Nanobody substitutions against a DUF305 domain-containing protein

The target is a DUF305 domain-containing protein from Micrococcaceae.

Target sequence: MNEHGEHAMDIMKKHDPQSYAQIEDPESYFSALGEDIQQQIWDLSDQLIPTRGEEPPLEYVGLVNMAKFRARGQVYQETIYASIPPEPEEMEEMQPPPSEEQ

Starting nanobody, numbered sequentially rather than by an antibody scheme: DVQLVESGGGLVQPGGSLRLSCAASGFTLSTYRMSWFRQAPGKEREFIGAILPFGDYTYYADSEKGRFTISRDNSKNTLYLQMNSLRPEDTAVYYCAASRAIMATKPEDYSYWGQGTLVTVSS

A model of the two together, with the target as the first chain:
Amino acid sequence: MNEHGEHAMDIMKKHDPQSYAQIEDPESYFSALGEDIQQQIWDLSDQLIPTRGEEPPLEYVGLVNMAKFRARGQVYQETIYASIPPEPEEMEEMQPPPSEEQ
Amino acid sequence: DVQLVESGGGLVQPGGSLRLSCAASGFTLSTYRMSWFRQAPGKEREFIGAILPFGDYTYYADSEKGRFTISRDNSKNTLYLQMNSLRPEDTAVYYCAASRAIMATKPEDYSYWGQGTLVTVSS
Repeated sequence: MNEHGEHAMDIMKKHDPQSYAQIEDPESYFSALGEDIQQQIWDLSDQLIPTRGEEPPLEYVGLVNMAKFRARGQVYQETIYASIPPEPEEMEEMQPPPSEEQ
Repeated sequence: DVQLVESGGGLVQPGGSLRLSCAASGFTLSTYRMSWFRQAPGKEREFIGAILPFGDYTYYADSEKGRFTISRDNSKNTLYLQMNSLRPEDTAVYYCAASRAIMATKPEDYSYWGQGTLVTVSS
């Protein structure tokens, strides 16, 4: 089970325990969900990564990392965090992942 | 490019049965949370039940009491609602809906909707 599946499982246990209780094999379910979330992140990252131009190599790596960060945040908002009751959010933003977080 | 198209609605007598279909295109239905809703005239959309992605796990609103069964056929990319022991109060427009959200029981949690199919239960 990848990190996306573990996080999705924790969120569902907390916010929708009735749906969680109907899953007979949570490890199998959240493993498949985690892989699907990872694939969505890759697909969206690929769309957000700019075509390489004349920028220096380290600057291009920064653009790629930013695209991956934005893709992860957007996919999490649409999947894992969707339907969570809103709370005061002025103080909370997702932090960027470390460069080697995988 | 996601499309959902319901079919199978019509006039049925009380106590009868009807099977609704929801054909999906533009996505793989088994990776979405798929749900049935209905809306009677003058009422809000009512959640009927859902089938979770990556398996055949189903969840139903308490009001259905086991009369309705949700299923899907992944080879046809189609969702089904089997309705039995129909009553006049089941008269409504029936909608299928899809969500990527892991938790979705309200209409606002669903991003994709069919146009609906009318079911009339009357003598």

Every structure and effect described here is computed, and none has been confirmed by experiment.

Applied to the starting nanobody, Met103 to Ser in CDR3 is predicted to be neutral for binding. The methionine lies against the target's Met12, His15, Asp16 and Ile84. Of that packing, serine keeps only the part with Asp16, but it also hydrogen bonds to that residue and retains the backbone hydrogen bond to target Ser83. Binder Ile102 meanwhile picks up target Ile11. These gains may offset the lost nonpolar surface. The parent sequence, meaning the best design so far, stays as it is.

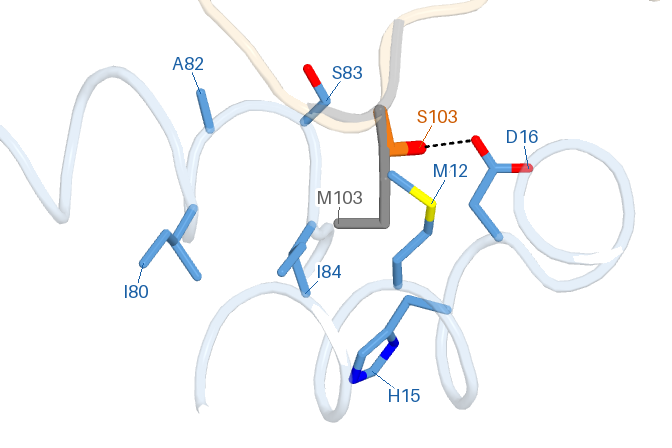
Met103 to Ser, with the old side chain in gray, the new one in orange, and target residues including Met12, His15, Asp16 and Ile84 in blue. Here and below, any dashes link polar atoms that lie close in one sampled model; only those that persist from model to model count as bonds in the text.

When Ala101 to Val is introduced into CDR3, predicted binding is greatly weakened. The alanine only grazes target Glu78, Thr79, Ala82 and Ser83, and the mutant cannot be placed reliably on the target. There may be too little room for a branched side chain, though the contacts do not establish that. Alanine stays.

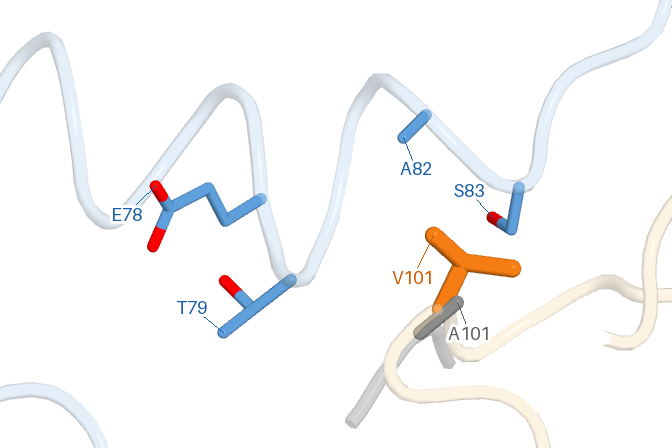
Ala101 to Val beside target Glu78, Thr79, Ala82 and Ser83.

The Pro53 to Leu mutant, altered in CDR2, is predicted to be a weaker binder than the parent sequence. Proline rests against target Tyr29, while the leucine version has no dependable bound structure. Because proline restricts the backbone, it may help shape this loop, and it is kept.

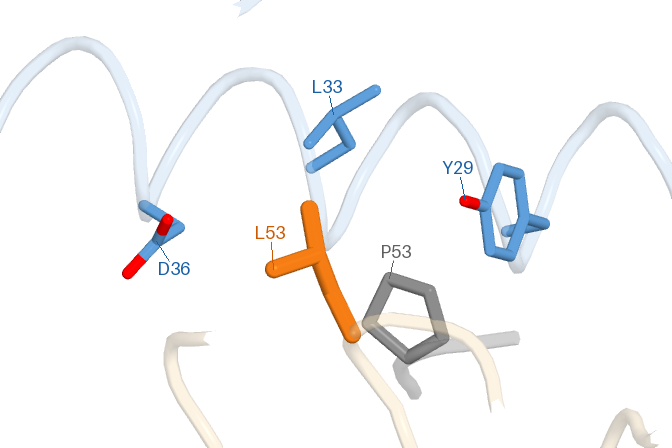
Pro53 to Leu near target Tyr29, Leu33 and Asp36.

With Ile102 to Lys in CDR3, the modelled interaction is severely undermined. Isoleucine sits among Ala8, Met12, Leu33 and Ile80, all nonpolar residues on the target's helices, and its backbone hydrogen bonds to that of target Thr79. The mutant's binding mode is uncertain, but burying a charge in such surroundings is probably costly. The substitution is dropped.

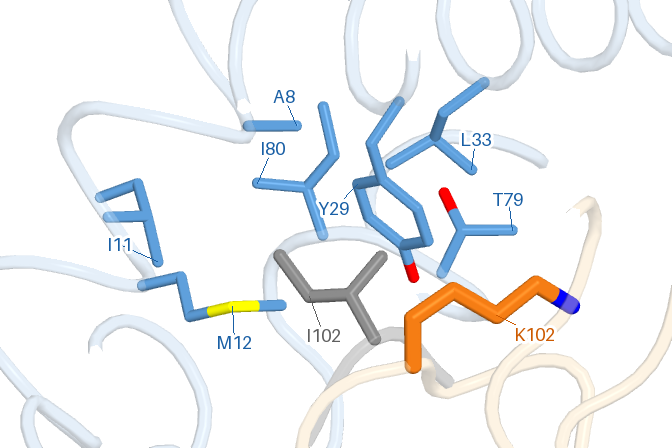
Ile102 to Lys, overlaid on the parent's pose, with target Ala8, Met12, Leu33 and Ile80.

Asp109 to Gly, further along CDR3, is predicted to be detrimental to binding. The aspartate hydrogen bonds to target Ser83. Glycine has no side chain to do this and makes a backbone more flexible. Either could matter, and without a trustworthy model of the complex they cannot be separated. The parent sequence is unchanged.

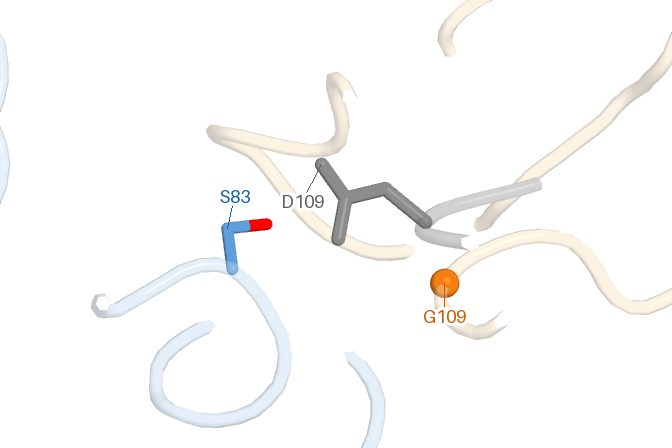
Asp109 to Gly next to target Ser83.

When Ile102 to Phe goes into the parent sequence, computed binding falls sharply, so this mutant is set aside. No convincing complex emerges to show what becomes of isoleucine's contacts. Since phenylalanine is also hydrophobic, the pocket around target Met12 and Leu33 appears to select for size and shape as well.

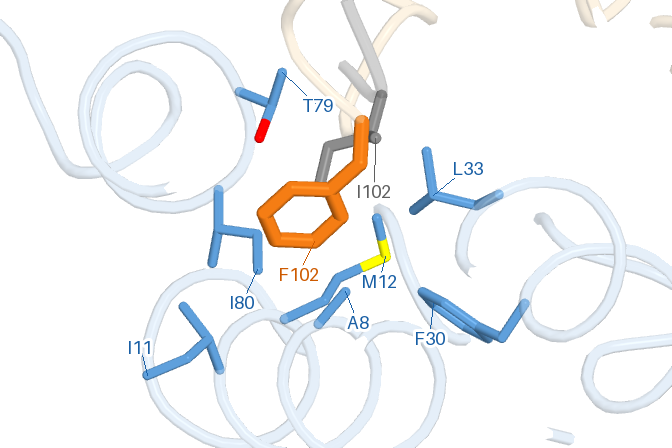
Ile102 to Phe among target Ala8, Met12, Phe30, Leu33 and Ile80.

The Arg100 to Asn mutant, in CDR3, is expected to bind more weakly than the parent sequence. Arginine forms a salt bridge with target Asp36 and lies along Gln40. Asparagine hydrogen bonds to Gln40 and touches target Thr79, but it is short and uncharged. Its new contacts apparently do not make up for arginine's reach and charge, and arginine remains.

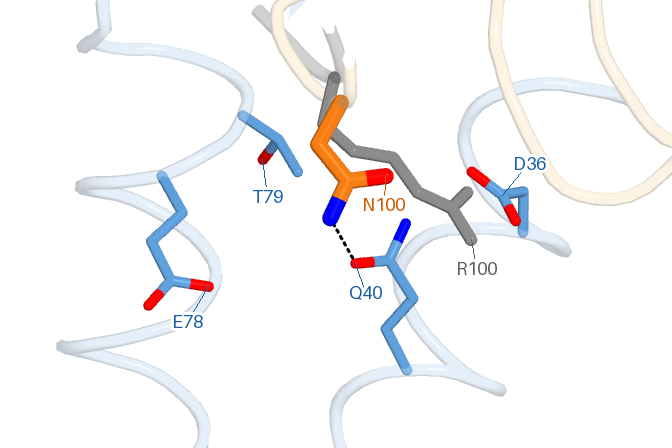
Arg100 to Asn with target Asp36, Gln40, Glu78 and Thr79.

Phe54 to Gly in CDR2 badly undermines the predicted interaction. The phenyl ring covers Ala32, Leu33 and Asp36 on a target helix. Glycine leaves nothing to cover that surface, which is the likely explanation, although the mutant's position on the target is unresolved. Phenylalanine is retained.

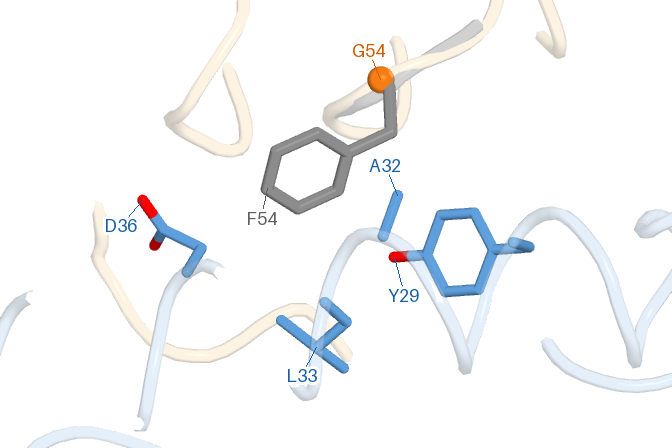
Phe54 to Gly, overlaid on the parent's pose, with target Tyr29, Ala32, Leu33 and Asp36.

At the same position, Phe54 to Pro is predicted to be detrimental to binding, though less drastically than glycine. Again there is no reliable bound model. Proline offers some nonpolar surface, but it probably cannot span the stretch of helix that the aromatic ring does. It is not carried forward.

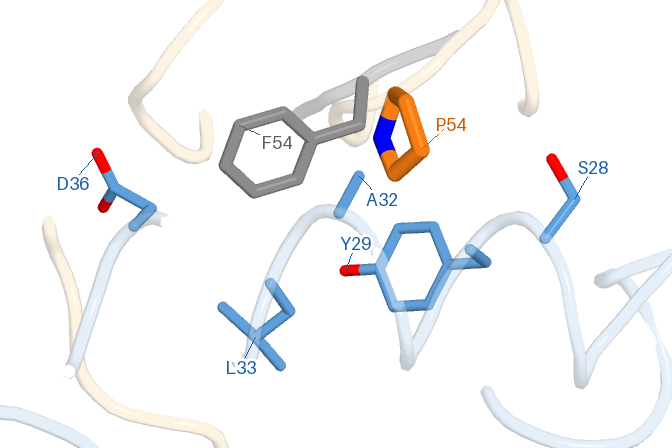
Phe54 to Pro, overlaid on the parent's pose, with target Ser28, Tyr29, Ala32, Leu33 and Asp36.

When Leu52 to Phe is introduced into CDR2, predicted binding improves. Leucine contacts target Ile23 and Tyr29, and phenylalanine keeps these while extending to Ser19. Binder Tyr59 also gains contact with target Gln18. The larger, flat side chain seems to fill this part of the interface more completely. This mutant becomes the parent sequence.

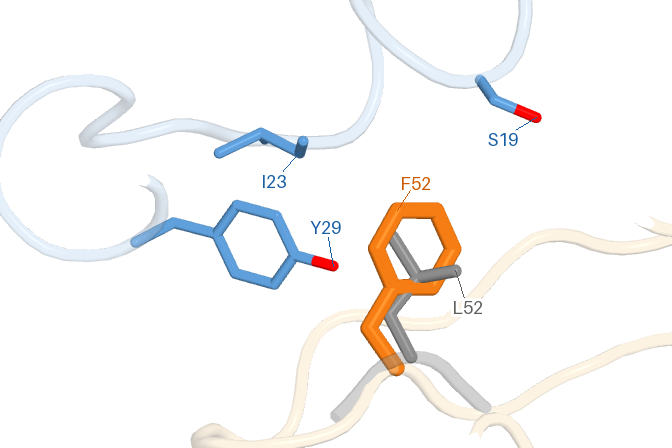
Leu52 to Phe facing target Ser19, Ile23 and Tyr29.

Built from that new parent sequence, the Arg100 to Leu mutant is the weaker binder in the prediction. Where arginine pairs with target Asp36 and leans on Gln40, leucine merely brushes Gln40, Glu78 and Thr79. Together with the asparagine result, this suggests that this polar, acidic patch prefers a long, positively charged side chain. Arginine stays.

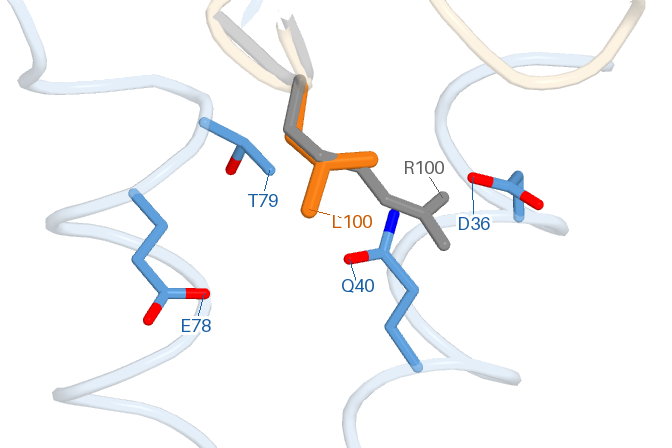
Arg100 to Leu with target Asp36, Gln40, Glu78 and Thr79.

With Ile102 to His, the computed interaction is undermined. Histidine still meets target Ala8, Met12 and Leu33 and keeps the backbone hydrogen bond with Thr79, but it loses the packing against Thr79 and Ile80 seen in the current parent. Elsewhere, binder Pro53 gains contact with target Tyr29, binder Met103 loses target His15, and binder Asp109 loses its hydrogen bond to target Ser83. A polar ring may fit poorly enough to disturb the rest of CDR3. Isoleucine is kept.

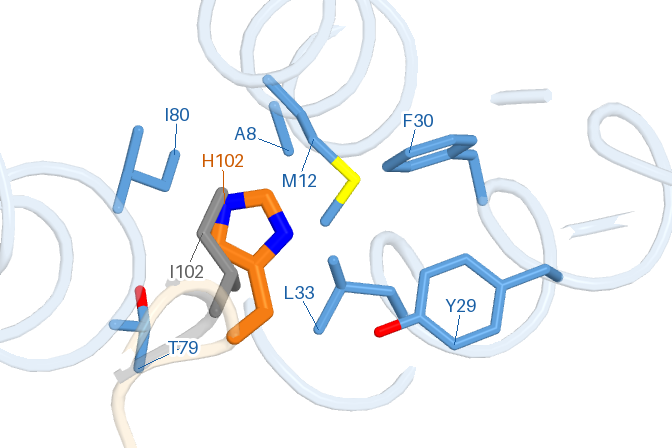
Ile102 to His among target Ala8, Met12, Leu33, Thr79 and Ile80.

Applied to the same parent sequence, Ile102 to Trp is predicted to be highly detrimental to binding and is discarded. The mutant yields no credible bound arrangement, but tryptophan is plausibly too bulky for the space isoleucine occupies between target Met12, Leu33 and Ile80. A preference for a compact aliphatic group would also account for the lysine, phenylalanine and histidine results.

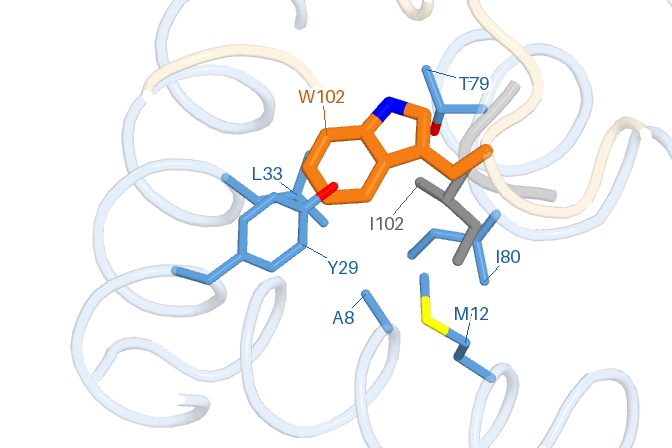
Ile102 to Trp, overlaid on the parent's pose, with target Ala8, Met12, Leu33 and Ile80.

When Asp109 to Glu is introduced, modelled binding improves. Glutamate preserves the negative charge and the hydrogen bond to target Ser83, and now also nestles against that residue. Its extra methylene probably makes the serine easier to reach, which fits the predicted loss when glycine removes the side chain. Glu109 joins Phe52 in the parent sequence.

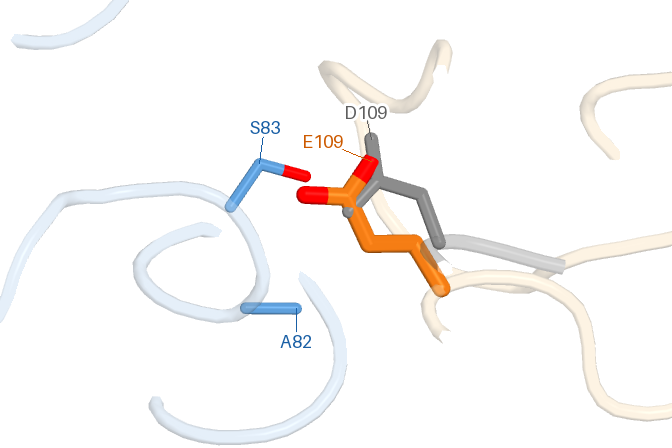
Asp109 to Glu beside target Ala82 and Ser83.

The Tyr59 to Phe mutant, in CDR2, is predicted to bind neither more strongly nor more weakly than this parent sequence. Removing the hydroxyl ends a hydrogen bond to target Gln18, but the ring still touches Gln18 and adds Gln22. Binder Met103 also loses contact with target Ile84. The hydroxyl therefore seems dispensable, but with nothing gained, tyrosine stays.

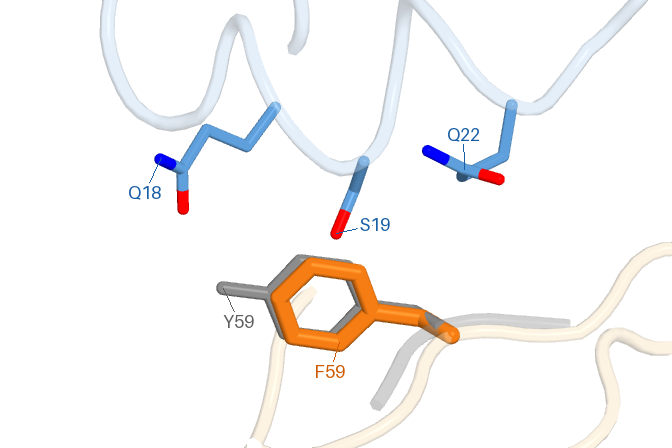
Tyr59 to Phe near target Gln18, Ser19 and Gln22.

With Tyr57 to Ser in CDR2, the predicted interaction is reinforced. Tyrosine spreads over target Gln22, Ile23, Glu24 and Tyr29, whereas serine hydrogen bonds to the backbone of Glu24, in a target loop. Binder Tyr59 gains contact with target Ser19 and gives up its hydrogen bond to Gln18. A small polar group may suit this loop's backbone better than a bulky ring, even though it covers less surface. Ser57 is carried forward.

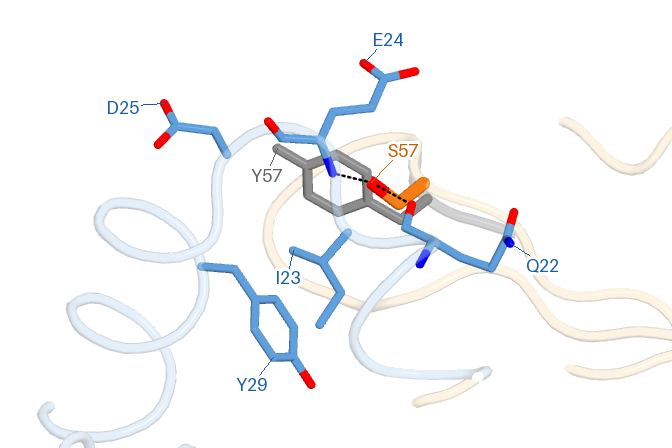
Tyr57 to Ser with target Gln22, Ile23, Glu24, Asp25 and Tyr29.

The best design overall combines Leu52 to Phe, Tyr57 to Ser and Asp109 to Glu. It is predicted to bind far better than the starting nanobody, and its interface is modelled with confidence.

Final sequence: DVQLVESGGGLVQPGGSLRLSCAASGFTLSTYRMSWFRQAPGKEREFIGAIFPFGDSTYYADSEKGRFTISRDNSKNTLYLQMNSLRPEDTAVYYCAASRAIMATKPEEYSYWGQGTLVTVSS

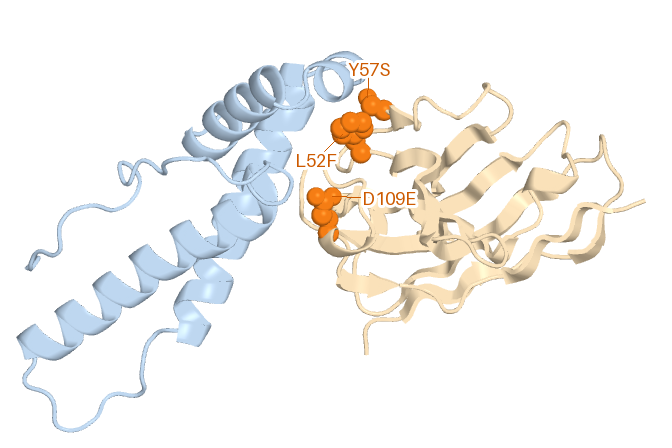
The whole final complex, with the target in pale blue, the binder in pale orange, and the side chains that differ from the start as orange spheres.

In CDR3, the predictions favor isoleucine at binder position 102, set against target Met12, Leu33 and Ile80 with its backbone bonded to Thr79. They also favor a small residue at 101 and glutamate at 109 to reach target Ser83. Arginine is preferred at 100, although in the final model it hydrogen bonds to target Gln40 without the Asp36 salt bridge, so that bridge may not be the whole reason. Position 103 accepts methionine or serine, both of which keep a backbone hydrogen bond to target Ser83.

In CDR2, the predictions favor Phe52, Pro53 and Phe54 as a nonpolar surface around target Tyr29, a small hydrogen-bonding residue at 57 for the backbone of target Glu24, and either tyrosine or phenylalanine at 59. They argue most strongly against a positive charge or an aromatic ring at 102, valine at 101 and glycine at 54. Proline at 54, leucine at 53, shorter neutral residues at 100 and glycine at 109 are also disfavored.